# Mutating a minibinder against a DUF6036 domain-containing protein

The target is a DUF6036 domain-containing protein from Aquificaceae.

Target sequence: MRHIYEELAKSLAERNLRARIIAVGRSALELYGIEAQYTQDIDFELIADEEVWNEIGRLIEGLGVRADYGEDFDRWSVVPMPKGYRERVECVIKFGDVEICVLDPVDYVIAKLRRGTAEDEMDAQAVMRKFNLSREDIEERLKLVKPVKDVEFFLFKKRMESFLSGAS

Starting binder sequence: QRPLTEEEEEKVDRYARGSIFAYPERYGVELSPEEAAELYRFFAEIFAPQARPGTIRFRYRPLFEEARRRLGQ

Backbone model:
């Protein structure tokens, strides 16, 4: 999937457009240098002006992929992202004024556990191994996740504890 | 216009529920249980057609302005 992000960034840059794309989900694993199973999806937060929003849908379609994309990845779930996640991204691809970035590895693990399917846990575990992340790294970052009065937040905390216990 | 698959339904549900939490934060309001249910239906109606092609777009500003009109706020 690195190739798809590169093609998208090139296409936007060829049109003299400016954008930051924060890649999330499984398709971002190759951007961390992690080999991943094939996926036909890219998912990302888009930070851009209206002109990009008007063009990007056609560009995605032209690449033959499916994509969930939007303004605030923080709000794609009842459980919010850790505060400050946008300031911790690392931009790994650049064409002109278009940047493809990834979440900080700790934030990525937390993001995957917001849904927390078996496949999400496998992806999170791969990132934990690649970057030598510890339970303590995750627990410290979890302090930046604003609590939500909803059963989903309770279930997230249970999934996270179970995941961290199995990751050791 | 086939029925959504289980996976597509789960995606729509997840995104609609997240949007219910994003809306009050954006406008500094609290939602009654009835208002939350109305917004869930609205957001699910918006996301469901997109889930079949497999590309869901989150433009919160225009989405939330329409939601606000439906709530009469």
């Amino acid at each position: 999937m690195r190739h798809i992000y590169e093609e998208l960034a090139k296409s936007l840059a060829e049109r003299n457009l400016r954008a930051r794309i924060i890649a999330v989900g499984r398709s971002a694993l190759e951007l961390y240098g992690i080999e991943a199973q094939y996926t036909q999806d890219i998912d990302f937060e888009l930070i851009a002006d209206e002109e990009v929003w008007n063009e990007i849908g056609r560009l995605i379609e032209g690449l033959g992929v499916r994509a969930d994309y939007g303004e605030d990845f923080d709000r794609w779930s009842v459980v919010p992202m850790p505060k400050g996640y946008r300031e911790r991204v690392e931009c790994v691809i650049k064409f002109g004024d278009v940047e493809i970035c990834v979440l900080d590895p700790v934030d990525y693990v937390i993001a995957k556990l917001r849904r927390g399917t078996a496949e999400d846990e496998m992806d999170a575990q791969a990132v934990m191994r690649k970057f030598n992340l510890s339970r303590e790294d995750i627990e410290e970052r979890l302090k930046l996740v604003k609590p939500v009065k909803d059963v989903e937040f309770f279930l997230f905390k249970k999934r996270m504890e179970s995941f961290l216990s199995g990751a050791s | 216009q086939r029925p959504l698959t289980e996976e597509e339904e789960e995606k729509v549900d997840r995104y609609a529920r997240g949007s219910i939490f994003a809306y009050p934060e954006r406008y500094g309001v609290e939602l009654s249980p009835e208002e939350a249910a109305e917004l869930y239906r609205f957001f699910a109606e918006i996301f469901a057609p997109q889930a079949r092609p497999g590309t869901i777009r989150f433009r919160y500003r225009p989405l939330f302005e329409e939601a606000r009109r439906r709530l009469g706020q």

All structures here are computed models, and every effect on binding is an estimate that no experiment has tested.

## Design 1: Gly18 to Ala

Q: Does mutating the binder's Gly18 to Ala retain, exceed or fall short of the starting design's predicted binding?

A: It exceeds it. Gly18, in helix 1, only grazes target Arg75, Ser77 and Val78, whereas alanine rests against target Trp76 and Ser77. Its methyl group probably fills a small gap and may also steady the helix. This design becomes the current lead.

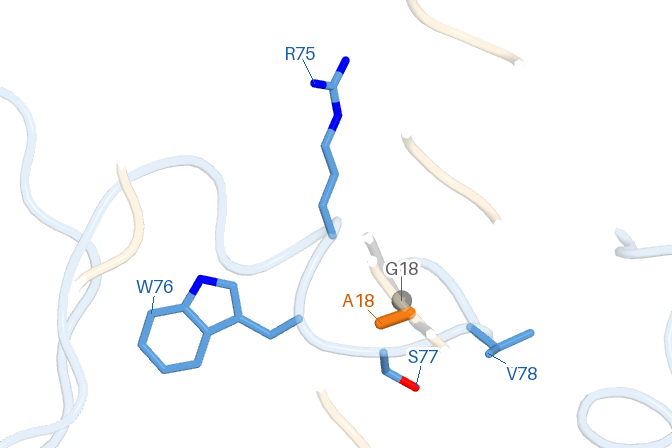
Gly18 to Ala, with the old residue in gray, the new side chain in orange, and target Arg75, Trp76, Ser77 and Val78 in blue. Each close-up shows one of several predicted models, with close polar atoms joined by dashes; the text follows the consensus of the predictions, so the two can differ.

## Design 2: Phe58 to His

Q: Would mutating the binder's Phe58 to His disrupt predicted binding?

A: Yes, severely. In strand 1, Phe58 forms backbone hydrogen bonds with target Tyr69 and Glu71 and lies against target Gly70 and Trp76. The variant cannot be placed reliably on the target. Histidine could make the same backbone bonds, so its smaller, more polar ring is the likely problem. Phe58 stays.

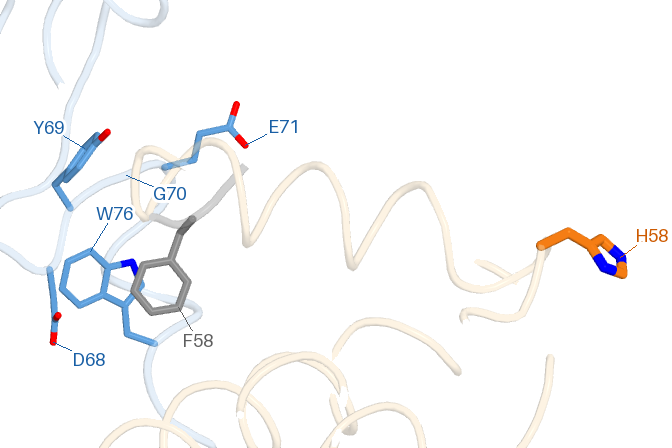
Phe58 to His, overlaid on the earlier pose near target Tyr69, Gly70, Glu71 and Trp76.

## Design 3: Arg17 to Leu, Ala18 to Asn, Phe58 to Ile

Q: What is the call on binder mutations Arg17 to Leu, Ala18 to Asn and Phe58 to Ile: keep, cut or indifferent?

A: Cut; predicted binding worsens sharply. The mutations remove the charge that pairs with target Glu152, put a larger polar group by target Trp76 and Ser77, and take the aromatic ring from binder position 58. No dependable complex emerges, and the blame cannot be divided.

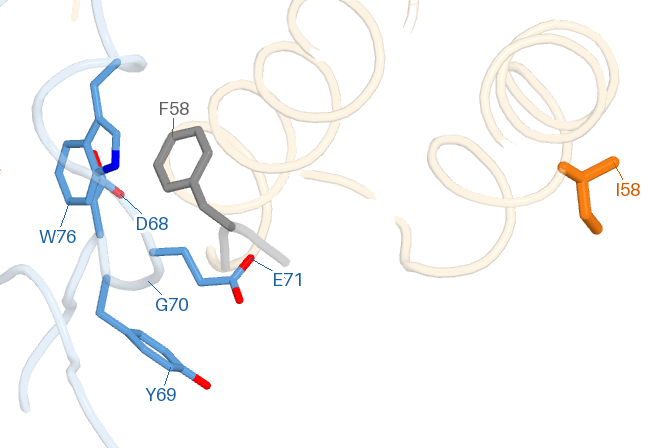
Phe58 to Ile, overlaid on the earlier pose near target Gly70 and Trp76.

## Design 4: Arg57 to Tyr

Q: Against the current lead, is the binder's Arg57 to Tyr variant better, worse or tied?

A: Worse, by prediction. Arg57, in strand 1, lies against target Trp53 and Tyr69, while tyrosine keeps only the Tyr69 contact. A long, flexible side chain seems better able to span both aromatic residues than a rigid ring. Arg57 stays.

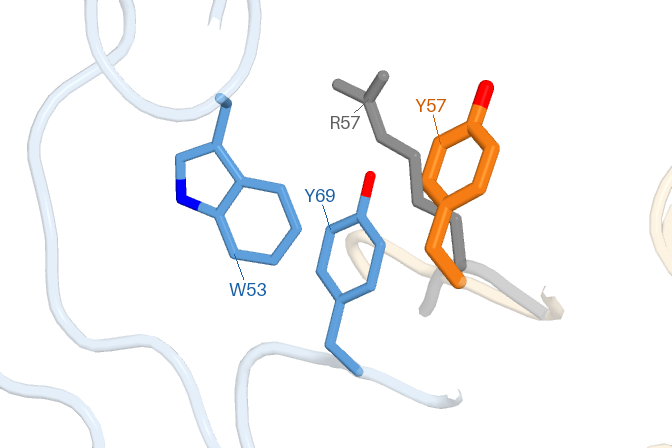
Arg57 to Tyr beside target Trp53 and Tyr69.

## Design 5: Lys11 to Arg, Tyr15 to Leu, Arg57 to Asn

Q: Together, are binder mutations Lys11 to Arg, Tyr15 to Leu and Arg57 to Asn favorable or unfavorable for binding?

A: Strongly unfavorable in the model. In the current lead, Lys11 and Tyr15 hold target Asp68 through a salt bridge and a hydrogen bond, respectively. Arginine preserves the charge, but leucine cannot supply that hydrogen bond, and asparagine may be too short to span target Trp53 and Tyr69. Without a credible bound structure, these remain guesses. All three are dropped.

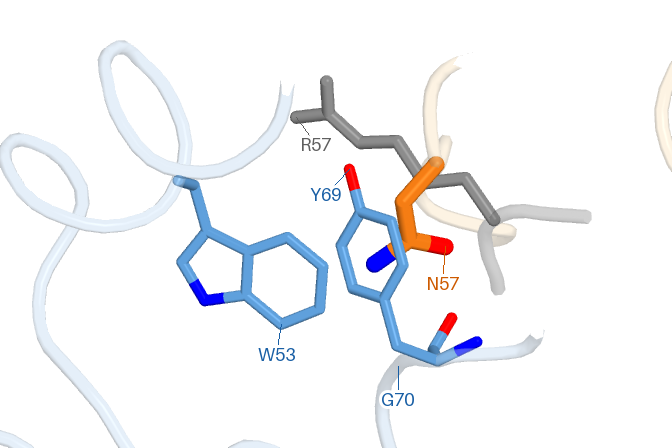
Arg57 to Asn, overlaid on the earlier pose near target Trp53, Tyr69 and Gly70.

## Design 6: Lys11 to Phe, Glu25 to Ala, Arg59 to Ile

Q: How do Lys11 to Phe, Glu25 to Ala and Arg59 to Ile rate as a joint change to the binder?

A: Most likely very harmful to predicted binding. Glu25 only brushes target Lys146, but Lys11 forms a salt bridge with target Asp68, and loop residue Arg59 with target Glu50 and Glu71. Hydrophobic replacements cannot pair with these acids, which may explain why the variant finds no convincing placement. The current lead stands.

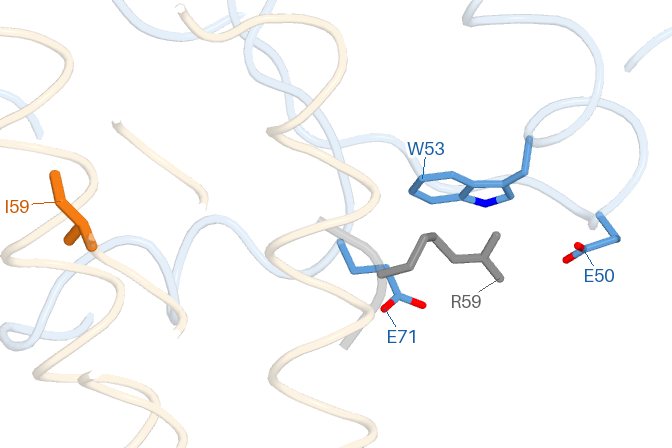
Arg59 to Ile, overlaid on the earlier pose near target Glu50, Trp53 and Glu71.

## Design 7: Tyr15 to Met

Q: Does the binder's Tyr15 to Met variant retain, exceed or fall short of the current lead's predicted binding?

A: It falls far short. From helix 1, Tyr15 touches target Asp68 and Trp76 and hydrogen-bonds to the aspartate. Methionine keeps only the Trp76 contact, and a backbone hydrogen bond between binder Ile56 and target Ala67 also disappears. The tyrosine may therefore help seat the binder's strand too, and it stays.

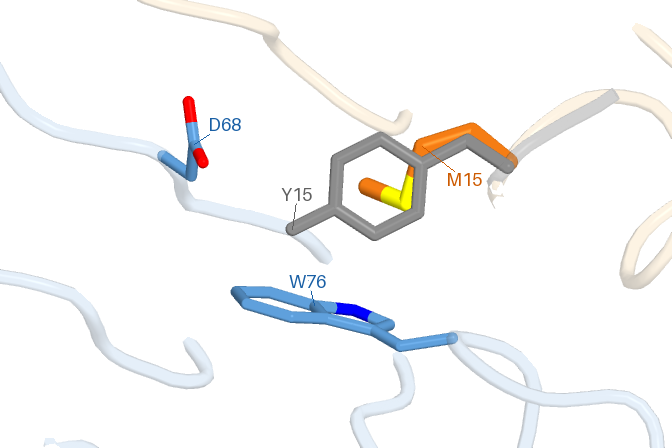
Tyr15 to Met beside target Asp68 and Trp76.

## Design 8: Glu10 to Arg, Tyr15 to Phe, Phe21 to Val

Q: Would binder mutations Glu10 to Arg, Tyr15 to Phe and Phe21 to Val disrupt binding?

A: Yes, predicted binding weakens. Position 10 goes from skimming target Arg115 to having no lasting contact. Phe15, lacking the hydroxyl, keeps target Trp76 but loses Asp68. Val21 reaches target Val78 but no longer Val148 or Asp150.

Elsewhere, binder Arg17 gains packing against target Glu152, while binder Ile56 and Tyr60 lose hydrogen bonds to the backbones of target Ala67 and Arg75, respectively. No single cause is isolated, and the set is dropped.

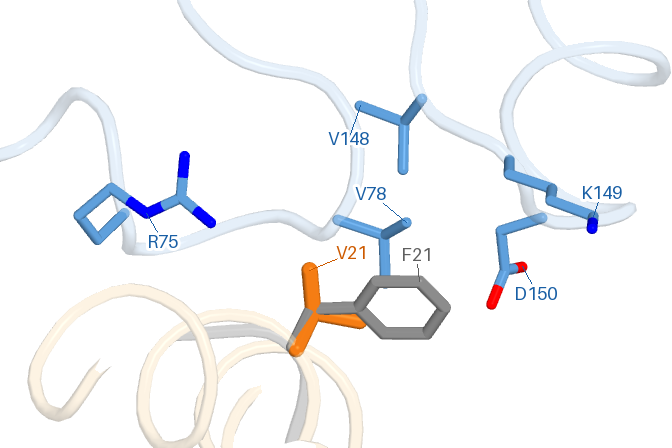
Phe21 to Val beside target Val78, Val148 and Asp150.

## Design 9: Arg26 to His

Q: What is the call on mutating the binder's Arg26 to His: keep, cut or indifferent?

A: Keep; predicted binding improves. Arg26, in helix 1, puts a positive charge near target Arg75. Histidine, usually neutral, hydrogen-bonds to that arginine instead, plausibly turning a repulsion into an attraction. Binder Tyr60 also gains contact with target Trp76. The current lead now carries Ala18 and His26.

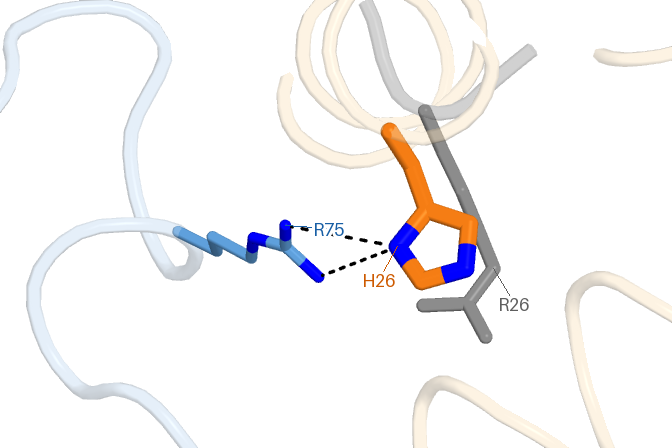
Arg26 to His beside target Arg75.

## Design 10: Ala18 to Val, Gly54 to Ala, Arg57 to Leu

Q: Which tag fits a binder with Ala18 to Val, Gly54 to Ala and Arg57 to Leu: better, worse or tie?

A: Worse, by a large predicted margin. The binding mode becomes uncertain, leaving several suspects. Valine may crowd target Trp76 and Ser77, and alanine may restrict the binder loop beside target Ala67. Leucine cannot replace the hydrogen bond that Arg57 now makes to the backbone of target Trp53. None is kept.

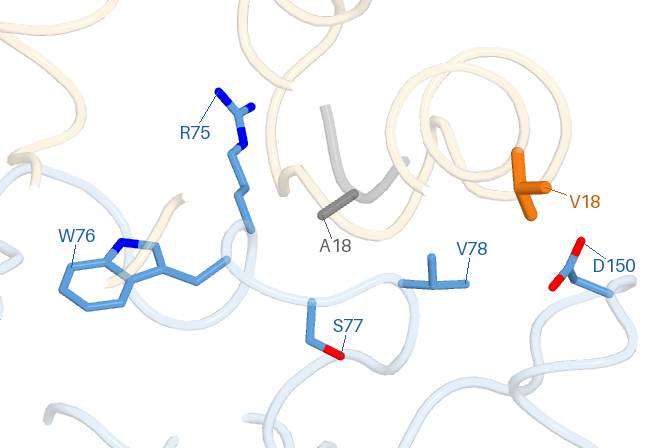
Ala18 to Val, overlaid on the earlier pose near target Trp76, Ser77 and Val78.

## Design 11: Tyr15 to Trp

Q: Is mutating the binder's Tyr15 to Trp favorable or unfavorable for binding?

A: Unfavorable, as modeled. Tryptophan still touches target Asp68 and Trp76 but makes no hydrogen bond to Asp68, and binder Phe58 loses contact with target Gly70. As with methionine and phenylalanine here, losing that bond accompanies a poorer prediction, suggesting that bulk cannot replace a well-placed hydroxyl. Tyr15 stays.

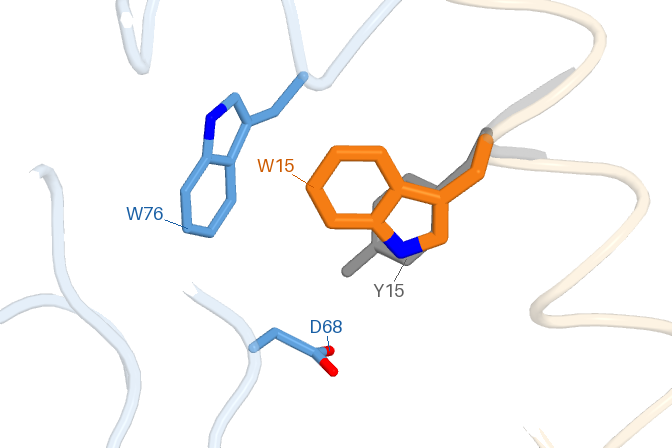
Tyr15 to Trp beside target Asp68 and Trp76.

## Design 12: Tyr60 to Phe

Q: How does Tyr60 to Phe rate as a change to the binder?

A: Most likely neutral for predicted binding. In helix 3, either ring lies against target Glu71, Asp72, Arg75 and Trp76, and the binder backbone still hydrogen-bonds to Glu71. The hydroxyl's bond to the backbone of target Arg75 is lost, apparently at little cost. The current lead is unchanged.

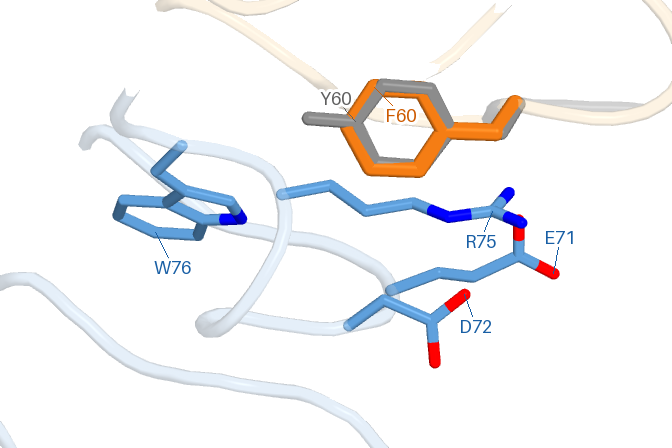
Tyr60 to Phe beside target Glu71, Asp72, Arg75 and Trp76.

## Design 13: Ala18 to Val, Glu25 to Asp, Gly54 to Glu

Q: With Ala18 to Val, Glu25 to Asp and Gly54 to Glu, does the binder retain, exceed or fall short of the current lead's predicted binding?

A: It falls far short. Glu25 and Gly54 make only glancing contacts, yet the variant has no trustworthy bound arrangement. Valine may again be too bulky at position 18, or Glu54 may repel target Asp68. Neither is tested alone, and the set is dropped.

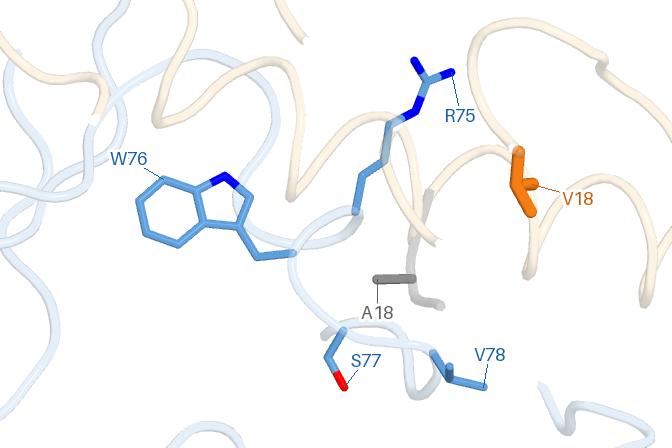
Ala18 to Val, overlaid on the earlier pose near target Arg75, Trp76 and Ser77.

## Design 14: Phe58 to His

Q: With His26 now in the binder, would Phe58 to His disrupt predicted binding?

A: Yes, severely once more. The complex again cannot be modeled with confidence, which supports the inference that the surface at target Gly70 and Trp76 prefers a nonpolar ring. Phe58 stays.

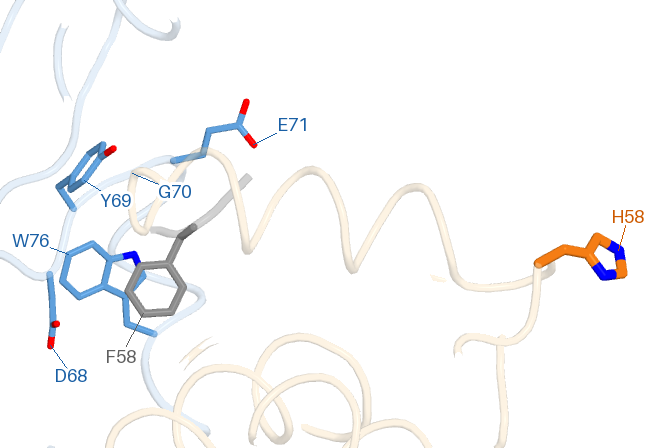
Phe58 to His, overlaid on the earlier pose near target Gly70 and Trp76.

## Design 15: Ala36 to Arg, Thr55 to Val, Tyr60 to Phe

Q: What is the call on binder mutations Ala36 to Arg, Thr55 to Val and Tyr60 to Phe: keep, cut or indifferent?

A: Keep; computed binding improves. In strand 1, Thr55 touches target Ala67 and Tyr69 and hydrogen-bonds to the Ala67 backbone. Valine, similar in shape but nonpolar, sits against target Ile60 and Tyr69. Binder Phe60 preserves the ring's packing, and position 36, in helix 2, has no persistent target contact either way. Meanwhile, binder Lys11 approaches the like-charged target Arg66, and the backbone of binder Ile56 loses a hydrogen bond to target Asp68.

Hydrophobic packing by Val55 is a plausible explanation, since Tyr60 to Phe alone looks neutral, but it cannot be separated from an effect of Arg36. All three join the current lead.

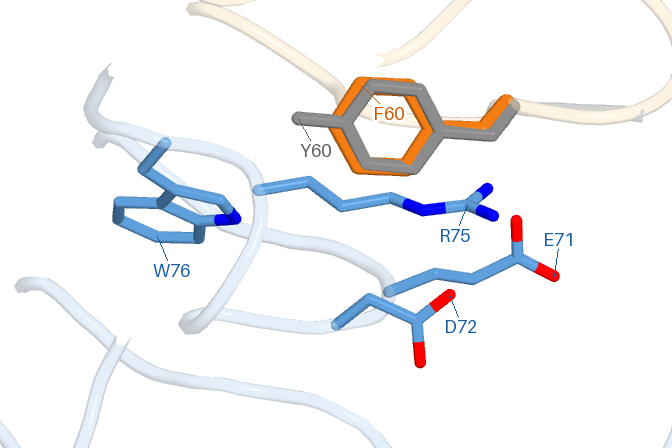
Tyr60 to Phe with target Glu71, Asp72, Arg75 and Trp76.

## Design 16: Arg14 to Tyr, Tyr15 to Ile, Arg17 to Tyr

Q: Which tag fits a binder with Arg14 to Tyr, Tyr15 to Ile and Arg17 to Tyr: better, worse or tie?

A: Much worse, by prediction. Position 14 leaves the like-charged target Arg115 and hydrogen-bonds to target Ser77 and the Val78 backbone. Position 17 trades its salt bridge with target Glu152 for contact with target Val78 and a hydrogen bond to Asp150. Ile15 keeps target Trp76 but loses Asp68.

Binder Glu25 gains a salt bridge with target Lys146, but binder Ala18 shifts from target Trp76 to Val78, and binder Val55 and Phe58 lose target Ile60 and Gly70, respectively. The new bonds apparently cannot repay these losses. The current lead stands.

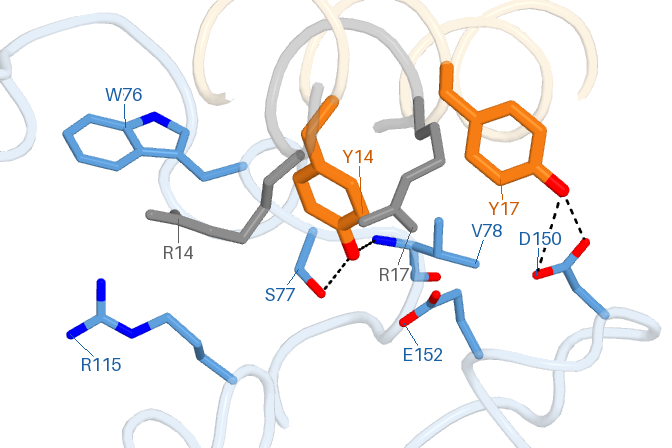
Arg14 to Tyr and Arg17 to Tyr beside target Ser77, Val78, Arg115, Asp150 and Glu152.

## Design 17: Arg59 to Asp

Q: Is mutating the binder's Arg59 to Asp favorable or unfavorable for binding?

A: Strongly unfavorable, as predicted by the model. Arg59 forms salt bridges with target Glu50 and Glu71 and leans on target Trp53. Aspartate is shorter and negative, so it probably repels both acids, and no reliable complex results. Arg59 stays.

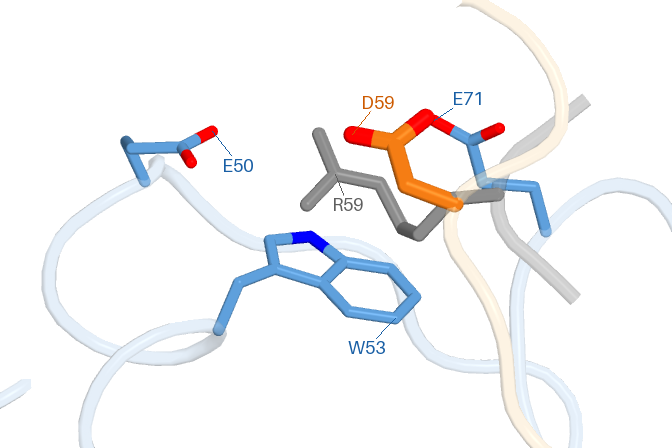
Arg59 to Asp, overlaid on the earlier pose near target Glu50, Trp53 and Glu71.

## What this target wants from a binder

Design 15 is the best overall, with predicted binding far better than the start. It carries Gly18 to Ala, Arg26 to His, Ala36 to Arg, Thr55 to Val and Tyr60 to Phe.

Final binder sequence: QRPLTEEEEEKVDRYARASIFAYPEHYGVELSPEERAELYRFFAEIFAPQARPGVIRFRFRPLFEEARRRLGQ

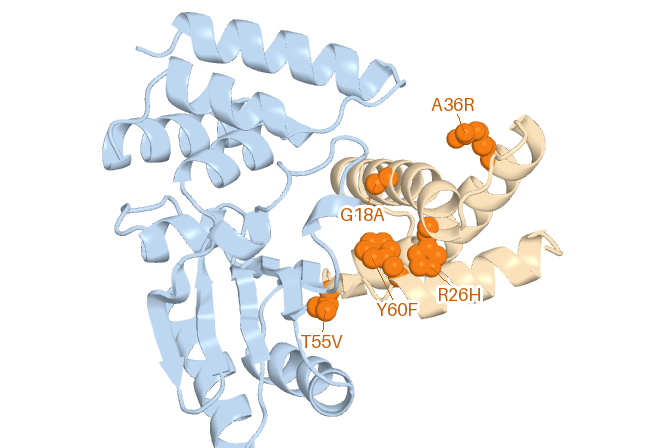
The final complex, with the target in pale blue, the binder in pale orange and side chains that differ from the start as orange spheres.

The predictions favor a binder strand whose backbone pairs with target Ala67, Tyr69 and Glu71. Along and just after it, they favor a long Arg57 across target Trp53 and Tyr69, a nonpolar Phe58 against target Trp76, and a positive Arg59 by target Glu50 and Glu71. Binder position 60 accepts tyrosine or phenylalanine, and valine fits at 55, though it is tested only in combination.

In helix 1, they favor Tyr15 for its hydrogen bond to target Asp68, a small Ala18 against target Trp76 and Ser77, and histidine over arginine at 26, beside target Arg75. The best design also retains salt bridges from binder Lys11 and Arg17 and hydrophobic packing from Phe21, whose separate contributions are untested.

The predictions argue against replacing Tyr15, putting tyrosine at 57, placing a polar ring at 58 or reversing the charge at 59. More tentatively, they disfavor side chains larger than alanine at 18.